Engineer: The target is an acyl carrier protein from Actinomycetes: MSTIEERVRKTVAEQLGVDPGVVTNEASFSGDLGADSLGVVELVLAIEDEFGIRLPEVRAREITTVQEAVDCLTALG

The starting binder is an antibody Fv: VH: EVQLVESGGGVVQPGGSLRLSCAVSGFTLSSYTMHWVRQAPGKGLDWVSLIKNGDGEKYYADSVKGRFTISRDSSKNSLYLQMNSLRTEDTALYYCAKDDLPTKGSSIYGMGIWGQGTMVTVSS VL: DIQMTQSPSSLSASVGDRVTITCRASQSIWLRLNWYQQKPGKAPKLLIYVASYLRSGVPSRFSGSGSGTDFTLTISSLQPEDFATYYCQQYYYPISTFGPGTKVDIK

Predicted starting complex, target first:
């Protein structure tokens, strides 16, 4: 995994236990990928750990898709 | 059934060493983050160390860093804590604990299964 | 290490009382906080993780709230089996720290 996008998609697929093929940038974690509210929090925590960062709470609460995570990580970066 | 059994505790002089073991059963050891937590008699819980699922990244409380080493051996289903340069302040009941959250990239720590502990006494 | 404090250090309460225990972290930990119950001579029992999520099998009279630095464990109606010591635990990667504990005695 070399790109932010590739790493985020892999983390999402592993954390949610879904086929990587359904993890599109536009897929919502809850609506499309089936995460409940705890699952979304767990996923954001897993993304933080994958990238070695800590997101401000306001930003963390806003992340609901792969693209939003990628955008947030890119802006911090 | 998940079980954790600690052993290796005992009485040792300051500056000495002990190796604690935690025999596990009922789960794949490397799939879960594992912890050591200690509790001095009549005192609170004191987190000591963890080893992450997967790659086995290790972390330590500042009070033990450089003196204690956590490790695991999946072929023996055992978690270990090597304790060197022991101090009287290290006297405690030592628990091993299994994190609840499994293979999904465990970024949440929740020690749901604990052993009964093994007592370490460091005294002159 | 992130330092954790708990208040009160001890309390006495009657069966049926609402009990509130607080935990404060020295820096923001967002939601990376657990609560444990420990009875004398027993290993701790995980009650709540991610600040507010009850572990399976934990009675609904227990609840957790808070984020950032300030967290609360509430027992809505204290039962005889609830007198114990309660610990919060932060796990704000890469290390973990327990609070000093709050002892709940029956009056």
């Amino acid at each position: 995994m070399s790109t932010i996008e590739e790493r985020v998609r892999k983390t999402v697929a592993e954390q949610l236990g879904v086929d990587p093929g359904v993890v599109t940038n536009e897929a919502s974690f809850s609506g499309d990928l089936g995460a409940d509210s705890l699952g979304v929090v767990e996923l954001v925590l897993a993304i933080e750990d994958e990238f070695g960062i800590r997101l401000p709470e306001v930003r963390a609460r806003e992340i609901t898709t792969v693209q939003e995570a990628v955008d947030c990580l890119t802006a911090l970066g | 059934e998940v079980q954790l059994v600690e052993s290796g505790g005992g009485v040792v002089q300051p500056g000495g060493s002990l190796r604690l073991s935690c025999a596990v059963s009922g789960f794949t050891l490397s799939s879960y983050t594992m912890h050591w937590v200690r509790q001095a008699p009549g005192k609170g819980l004191d987190w000591v160390s963890l080893i992450k699922n997967g790659d086995g990244e290790k972390y330590y409380a500042d009070s033990v860093k450089g003196r204690f080493t956590i490790s695991r051996d999946s072929s023996k289903n055992s978690l270990y804590l090597q304790m060197n340069s022991l101090r009287t302040e290290d006297t405690a009941l030592y628990y091993c604990a299994k994190d609840d959250l499994p293979t999904k990239g465990s970024s949440i720590y929740g020690m749901g299964i604990w052993g009964q502990g093994t007592m370490v006494t460091v005294s002159s | 290490d992130i330092q954790m404090t708990q208040s009160p250090s001890s309390l006495s309460a009657s069966v049926g009382d609402r009990v509130t225990i607080t935990c404060r972290a020295s820096q923001s930990i967002w939601l990376r906080l657990n609560w444990y119950q420990q009875k004398p001579g027993k290993a701790p029992k995980l009650l709540i993780y991610v600040a507010s999520y009850l572990r399976s099998g934990v009675p609904s009279r227990f609840s957790g709230s808070g984020s950032g630095t300030d967290f609360t464990l509430t027992i809505s109606s204290l039962q005889p089996e609830d007198f114990a010591t309660y610990y919060c635990q932060q796990y704000y990667y890469p290390i973990s720290t327990f609070g000093p504990g709050t002892k709940v005695d029956i009056k």

Where do they meet?

Analyst: On a mostly helical patch, where the target's hydrophobic L38, V41, V44 and L45 lie among acidic E42, E48, D49 and E57, with R54 on a loop. The binder uses its light chain (LC) and the third loop of its heavy chain (HC), each numbered sequentially. The structures, and every verdict on whether binding rises, falls or holds, are computed rather than measured. Each design modifies the parent, the best so far.

Engineer: Is the binder improved by LC W30F/R32L?

Analyst: It appears not; predicted binding is far worse. In CDR-L1, LC W30 rests against target V44, L45, E57 and A60, while LC R32 forms salt bridges with target E48 and D49. A smaller ring and a lost charge could undo much of this, but the variant cannot be placed reliably.

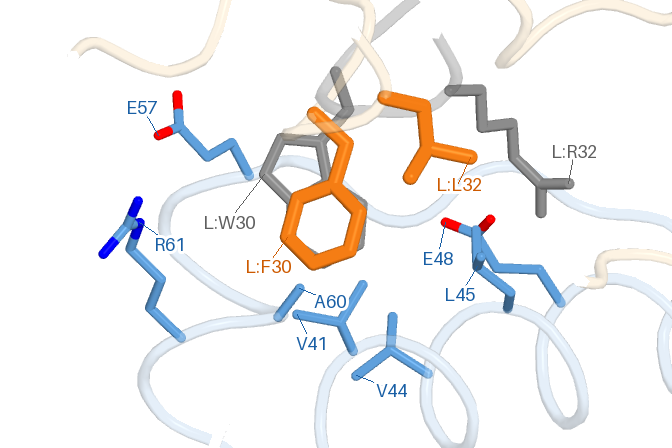
LC W30F/R32L, with old side chains gray, new ones orange, and target residues including V44, L45, E48 and E57 blue. The close-ups each come from a single predicted structure, whose polar contacts are dashed; the discussion ignores those that don't recur across predictions.

Engineer: How would binding shift with HC G105S/G110R?

Analyst: It is predicted to strengthen, making this the parent. In CDR-H3, HC position 105 still only grazes target Q15 and A46, HC position 110 still has no lasting contact, and HC K104 stops packing against target Q15. The contacts do not explain the gain.

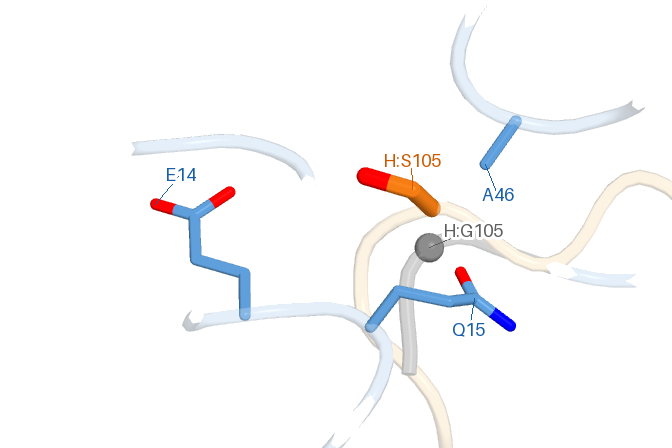
HC G105S with target E14, Q15 and A46.

Engineer: Does LC L31W/Y53E make it a weaker binder?

Analyst: Yes, far weaker in the prediction. LC L31 sits against target V41, and LC Y53, in CDR-L2, covers target L38 and hydrogen-bonds to S37. No dependable structure emerges, so crowding by tryptophan and an acid beside a hydrophobic patch are only possible causes.

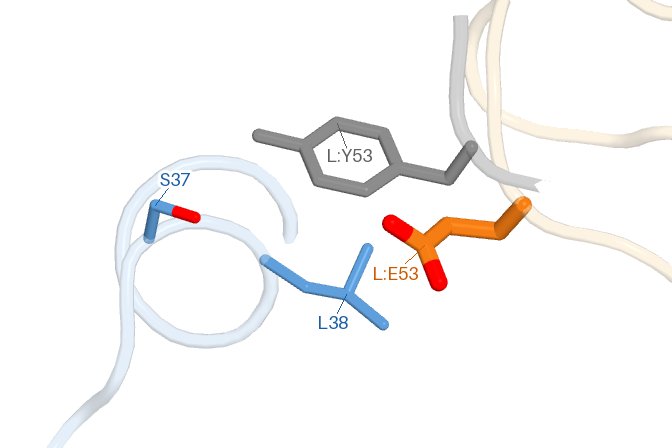
LC Y53E with target S37 and L38.

Engineer: With HC T103I/S105K, would the complex be more or less stable?

Analyst: About equally stable, as modelled, so the parent stays. HC I103 loses threonine's faint touch on target Q15, which HC K105 still brushes. These peripheral positions seem tolerant. A salt bridge also appears between HC R110 and target E42, without net benefit.

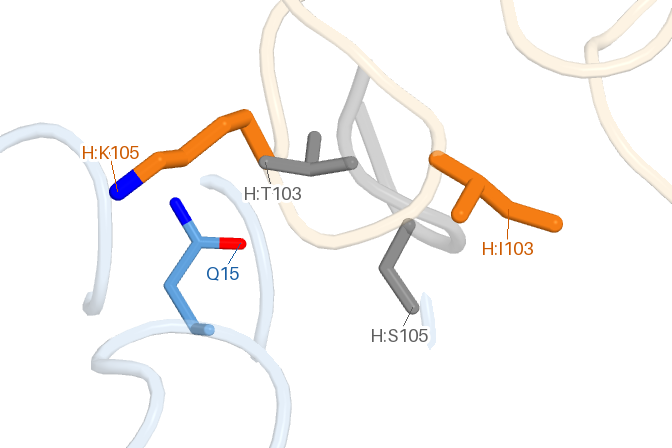
HC T103I/S105K with target Q15, the old binder laid onto the new pose.

Engineer: Does LC R32Y/Y92S improve the binder?

Analyst: No, computed binding worsens greatly. LC Y32 hydrogen-bonds to target E48 but gives up arginine's salt bridges and its bond to the target's L45 backbone. In CDR-L3, LC S92 still meets target R54. Losing the charge beside two acids is the likelier cause, though neither substitution is tested alone.

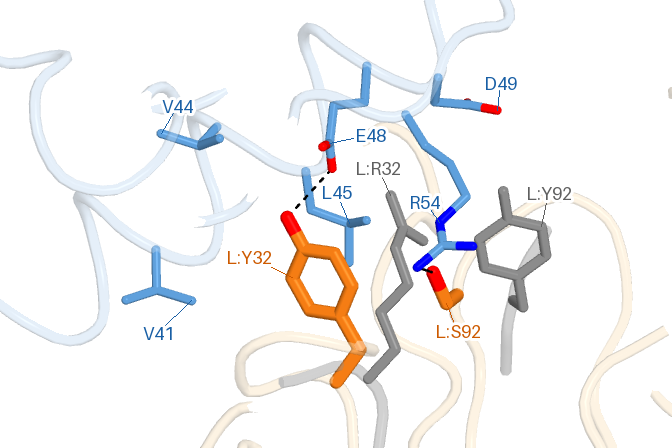
LC R32Y/Y92S with target L45, E48, D49 and R54.

Engineer: What happens to binding with LC Y53Q/Y92Q?

Analyst: It is expected to weaken. LC Q53 stays against target L38 but loses the hydrogen bond to S37, while LC Q92 adds one to target R54. Flexible glutamines may replace the rings' broad packing surfaces poorly.

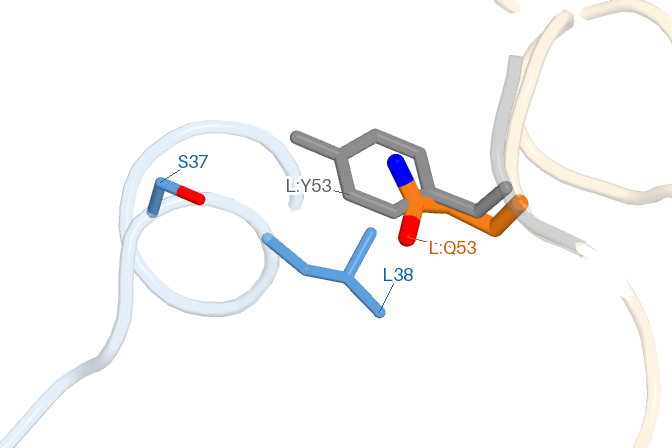
LC Y53Q with target S37 and L38.

Engineer: Is the binder weaker with HC S106N and LC Y53F?

Analyst: Yes, it is predicted to be weaker. LC F53 keeps a ring on target L38 but has no hydroxyl for S37, and HC N106 loses serine's marginal contact with target Q15. This suggests the hydroxyl is useful, although the HC substitution may contribute.

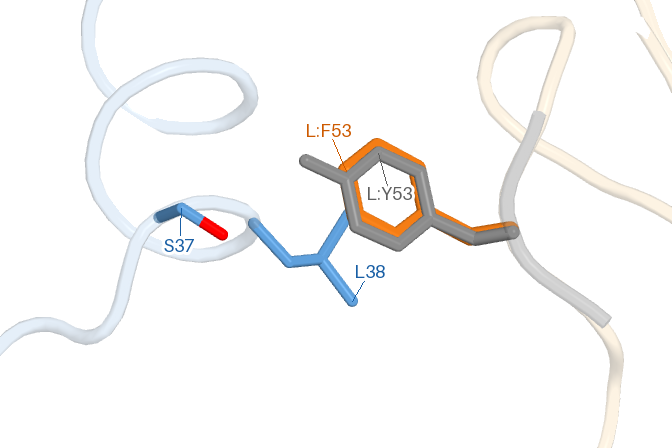
LC Y53F with target S37 and L38.

Engineer: Would HC S107D with LC Y93R make the complex more or less stable?

Analyst: Less stable, by the prediction. HC S107 hydrogen-bonds to target D49 and the L45 backbone; aspartate loses both bonds, plausibly repelled by that acid. LC R93 drops tyrosine's contacts with target D49 and R54, and HC I108 comes away from target E42 and L45.

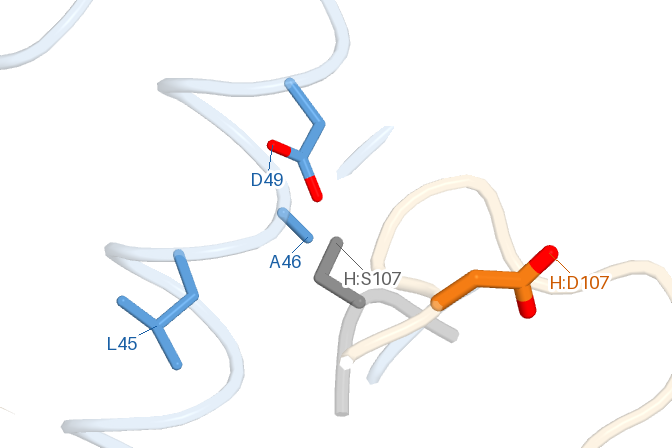
HC S107D with target L45, A46 and D49.

Engineer: Is the binder improved by HC I108H with LC R55Q?

Analyst: It appears not; predicted binding is about the same, and the parent stays. HC H108 loses isoleucine's packing against target E42 and L45, and HC S107 loses its bond to target D49. LC position 55 has no regular contact either way. Those CDR-H3 contacts may be dispensable.

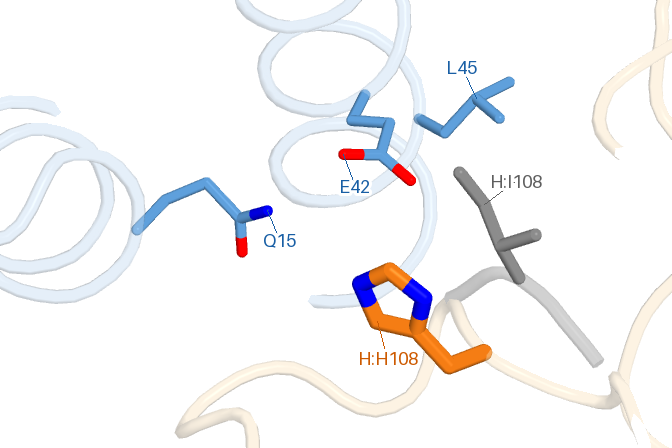
HC I108H with target Q15, E42 and L45.

Engineer: How would binding respond to HC S105D with LC Y49D?

Analyst: It is predicted to weaken sharply. The framework residue LC Y49 lies against target L38, and aspartate loses that contact. HC D105 skims target A46 and D49. Uncovering the leucine and adding acids near an acidic surface could both hurt.

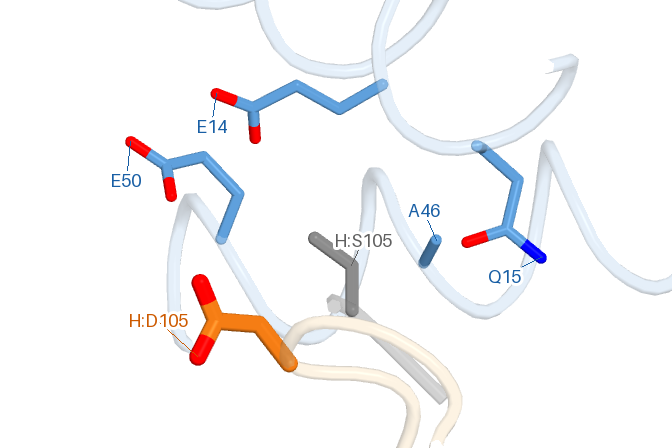
HC S105D with target E14, Q15, A46 and E50.

Engineer: Do HC L101I and LC Y53R weaken the binder?

Analyst: Yes, greatly, as modelled. LC R53 still reaches target L38 and trades the bond to target S37 for a salt bridge with D36, but LC Y49 loses its hold on that leucine. HC I101 loses a slight contact with target E42. The new charge pair apparently cannot replace the aromatic packing.

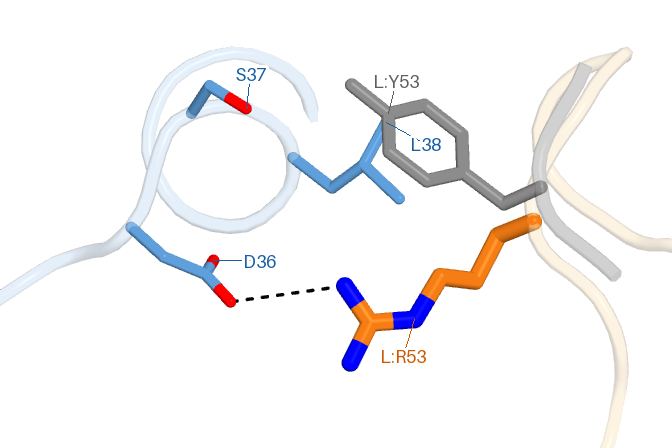
LC Y53R with target D36, S37 and L38.

Engineer: If LC Y53W/Y92E went in, would stability rise or fall?

Analyst: Computed stability falls. LC W53 lies against target S37 and L38 without tyrosine's hydrogen bond, and HC S107 stops packing against target L45. LC E92 gains a salt bridge with target R54, but a larger ring and a matched charge seem insufficient substitutes for the tyrosines.

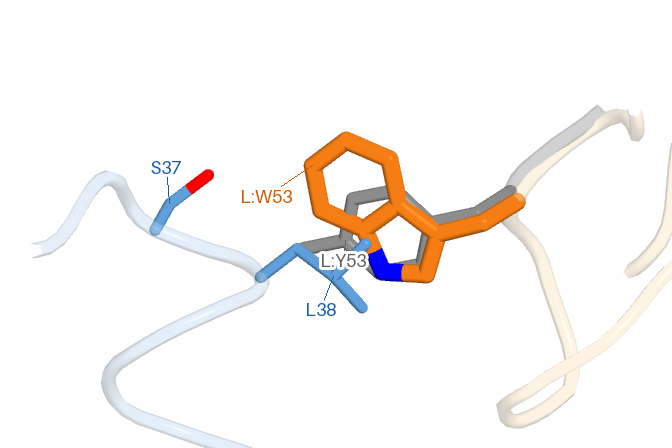
LC Y53W with target S37 and L38.

Engineer: Is HC K104N with LC L31R an improvement?

Analyst: It appears not; predicted binding is much worse. LC R31 contacts target V41 as leucine does, but brings a charge to a hydrophobic spot, which may be costly. HC N104 loses a glancing contact with target E14, along with lysine's charge.

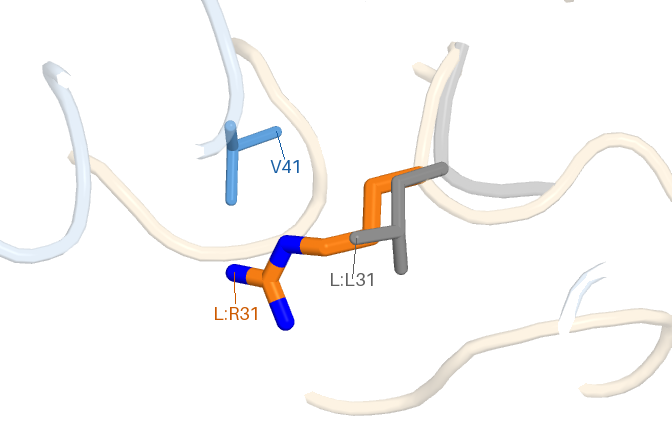
LC L31R with target V41.

Engineer: How would binding shift with HC L101V and LC Y53R?

Analyst: A large drop is predicted. HC V101 no longer grazes target E42. LC R53 pairs with both target D36 and E42, yet the bond to target S37 goes, as does that between HC S107 and target D49. LC Y49 again leaves target L38, suggesting that arginine here disturbs its neighbour.

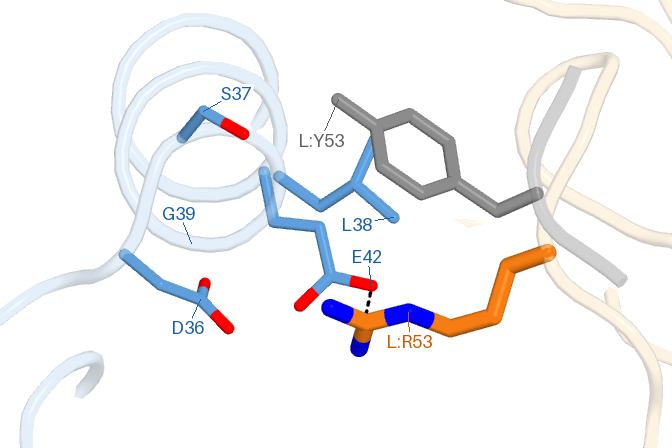
LC Y53R with target D36, S37, L38 and E42.

Engineer: Does HC S31R with LC Y93Q make a weaker binder?

Analyst: Not weaker; it is predicted to be stronger, and becomes the parent. LC Q93 gives up tyrosine's packing against target D49 and its backbone bond to target R54, which bonds to the LC Y92 backbone instead. HC position 31, in CDR-H1, has no persistent contact before or after. Arginine there might attract the acidic target from a distance, but the contacts leave the cause open.

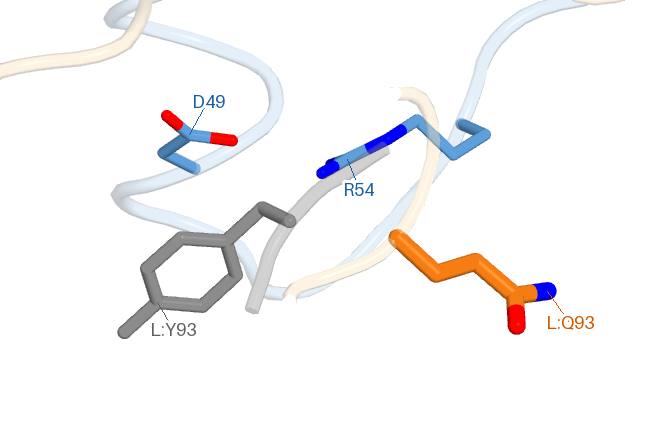
LC Y93Q with target D49 and R54.

Engineer: Would the complex be more or less stable with LC S28D/Q93Y?

Analyst: Far less stable, as computed. LC Y93 regains its contacts with target D49 and R54. LC D28 meets target P56 and bonds to the backbone of E57, which serine only brushes. Since earlier parents accommodate the tyrosine, repulsion between the two acids is a plausible cause, though the reversion may also cost something.

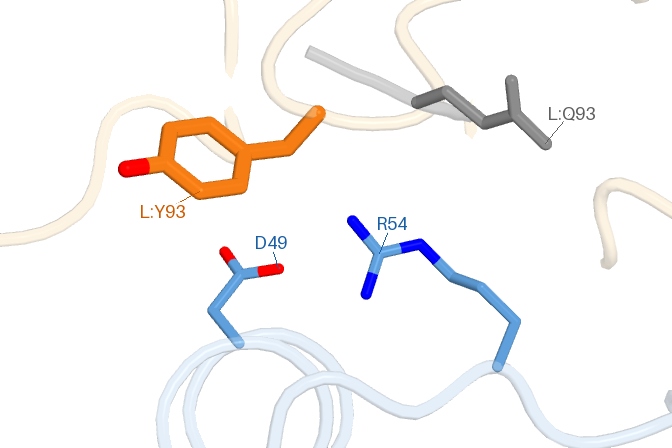
LC Q93Y with target D49 and R54.

Engineer: Is the binder improved by HC I108Q with LC Y91F?

Analyst: It appears so; predicted binding strengthens, and both substitutions are kept. HC Q108 retains packing against target E42 and L45 and adds a hydrogen bond to that glutamate. LC F91 settles against target L45, where tyrosine has no stable contact. Either could help, as an amide suits the acid and a nonpolar ring suits the leucine. Meanwhile HC R110 pairs with target E42, LC V50 leaves target L38, and HC S107 loses packing against target L45 and a bond to D49.

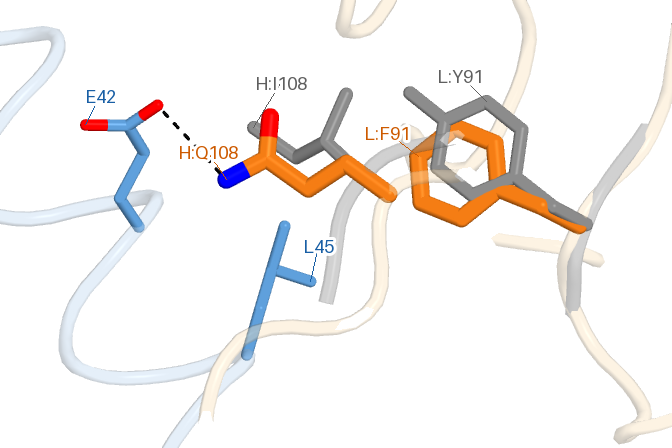
HC I108Q and LC Y91F with target E42 and L45.

Engineer: Which design is best overall?

Analyst: That one, predicted to bind far better than the start, with a confidently modelled interface. It carries HC S31R/G105S/I108Q/G110R and LC Y91F/Y93Q: VH: EVQLVESGGGVVQPGGSLRLSCAVSGFTLSRYTMHWVRQAPGKGLDWVSLIKNGDGEKYYADSVKGRFTISRDSSKNSLYLQMNSLRTEDTALYYCAKDDLPTKSSSQYRMGIWGQGTMVTVSS VL: DIQMTQSPSSLSASVGDRVTITCRASQSIWLRLNWYQQKPGKAPKLLIYVASYLRSGVPSRFSGSGSGTDFTLTISSLQPEDFATYYCQQFYQPISTFGPGTKVDIK

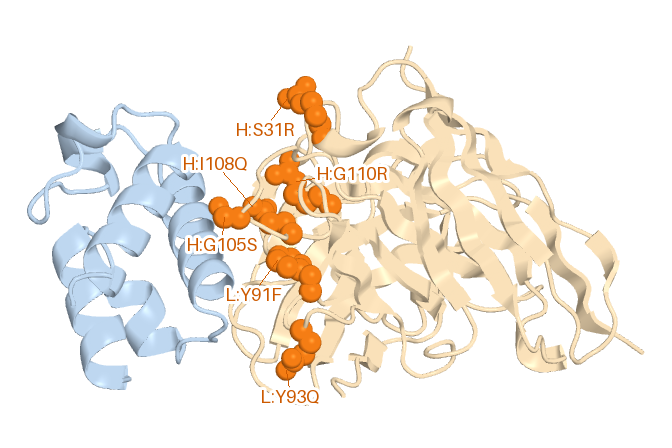
The final complex, with the target pale blue, the binder pale orange and side chains that differ from the start as orange spheres.

Engineer: What does this target want from a binder?

Analyst: The substitutions come in pairs, so individual preferences are inferences. The predictions favor hydrophobic cover from the light chain: LC W30 over target V44 and L45, LC L31 on target V41, and LC Y49 and Y53 around target L38. Every design replacing LC Y53 fares worse, although its bond to target S37 is absent from the final model. They also favor LC R32 for pairing with target E48 and D49, and LC Y92 against target R54.

Around that core, they favor a nonpolar ring at LC 91 together with glutamine at HC 108, and accept glutamine at LC 93 and arginines at HC 31 and 110. They disfavor charges at LC 31, 49 and 53, and every design that adds an acid fares worse. A new salt bridge is a poor guide by itself: the one between HC R110 and target E42 appears in better, equal and worse designs alike.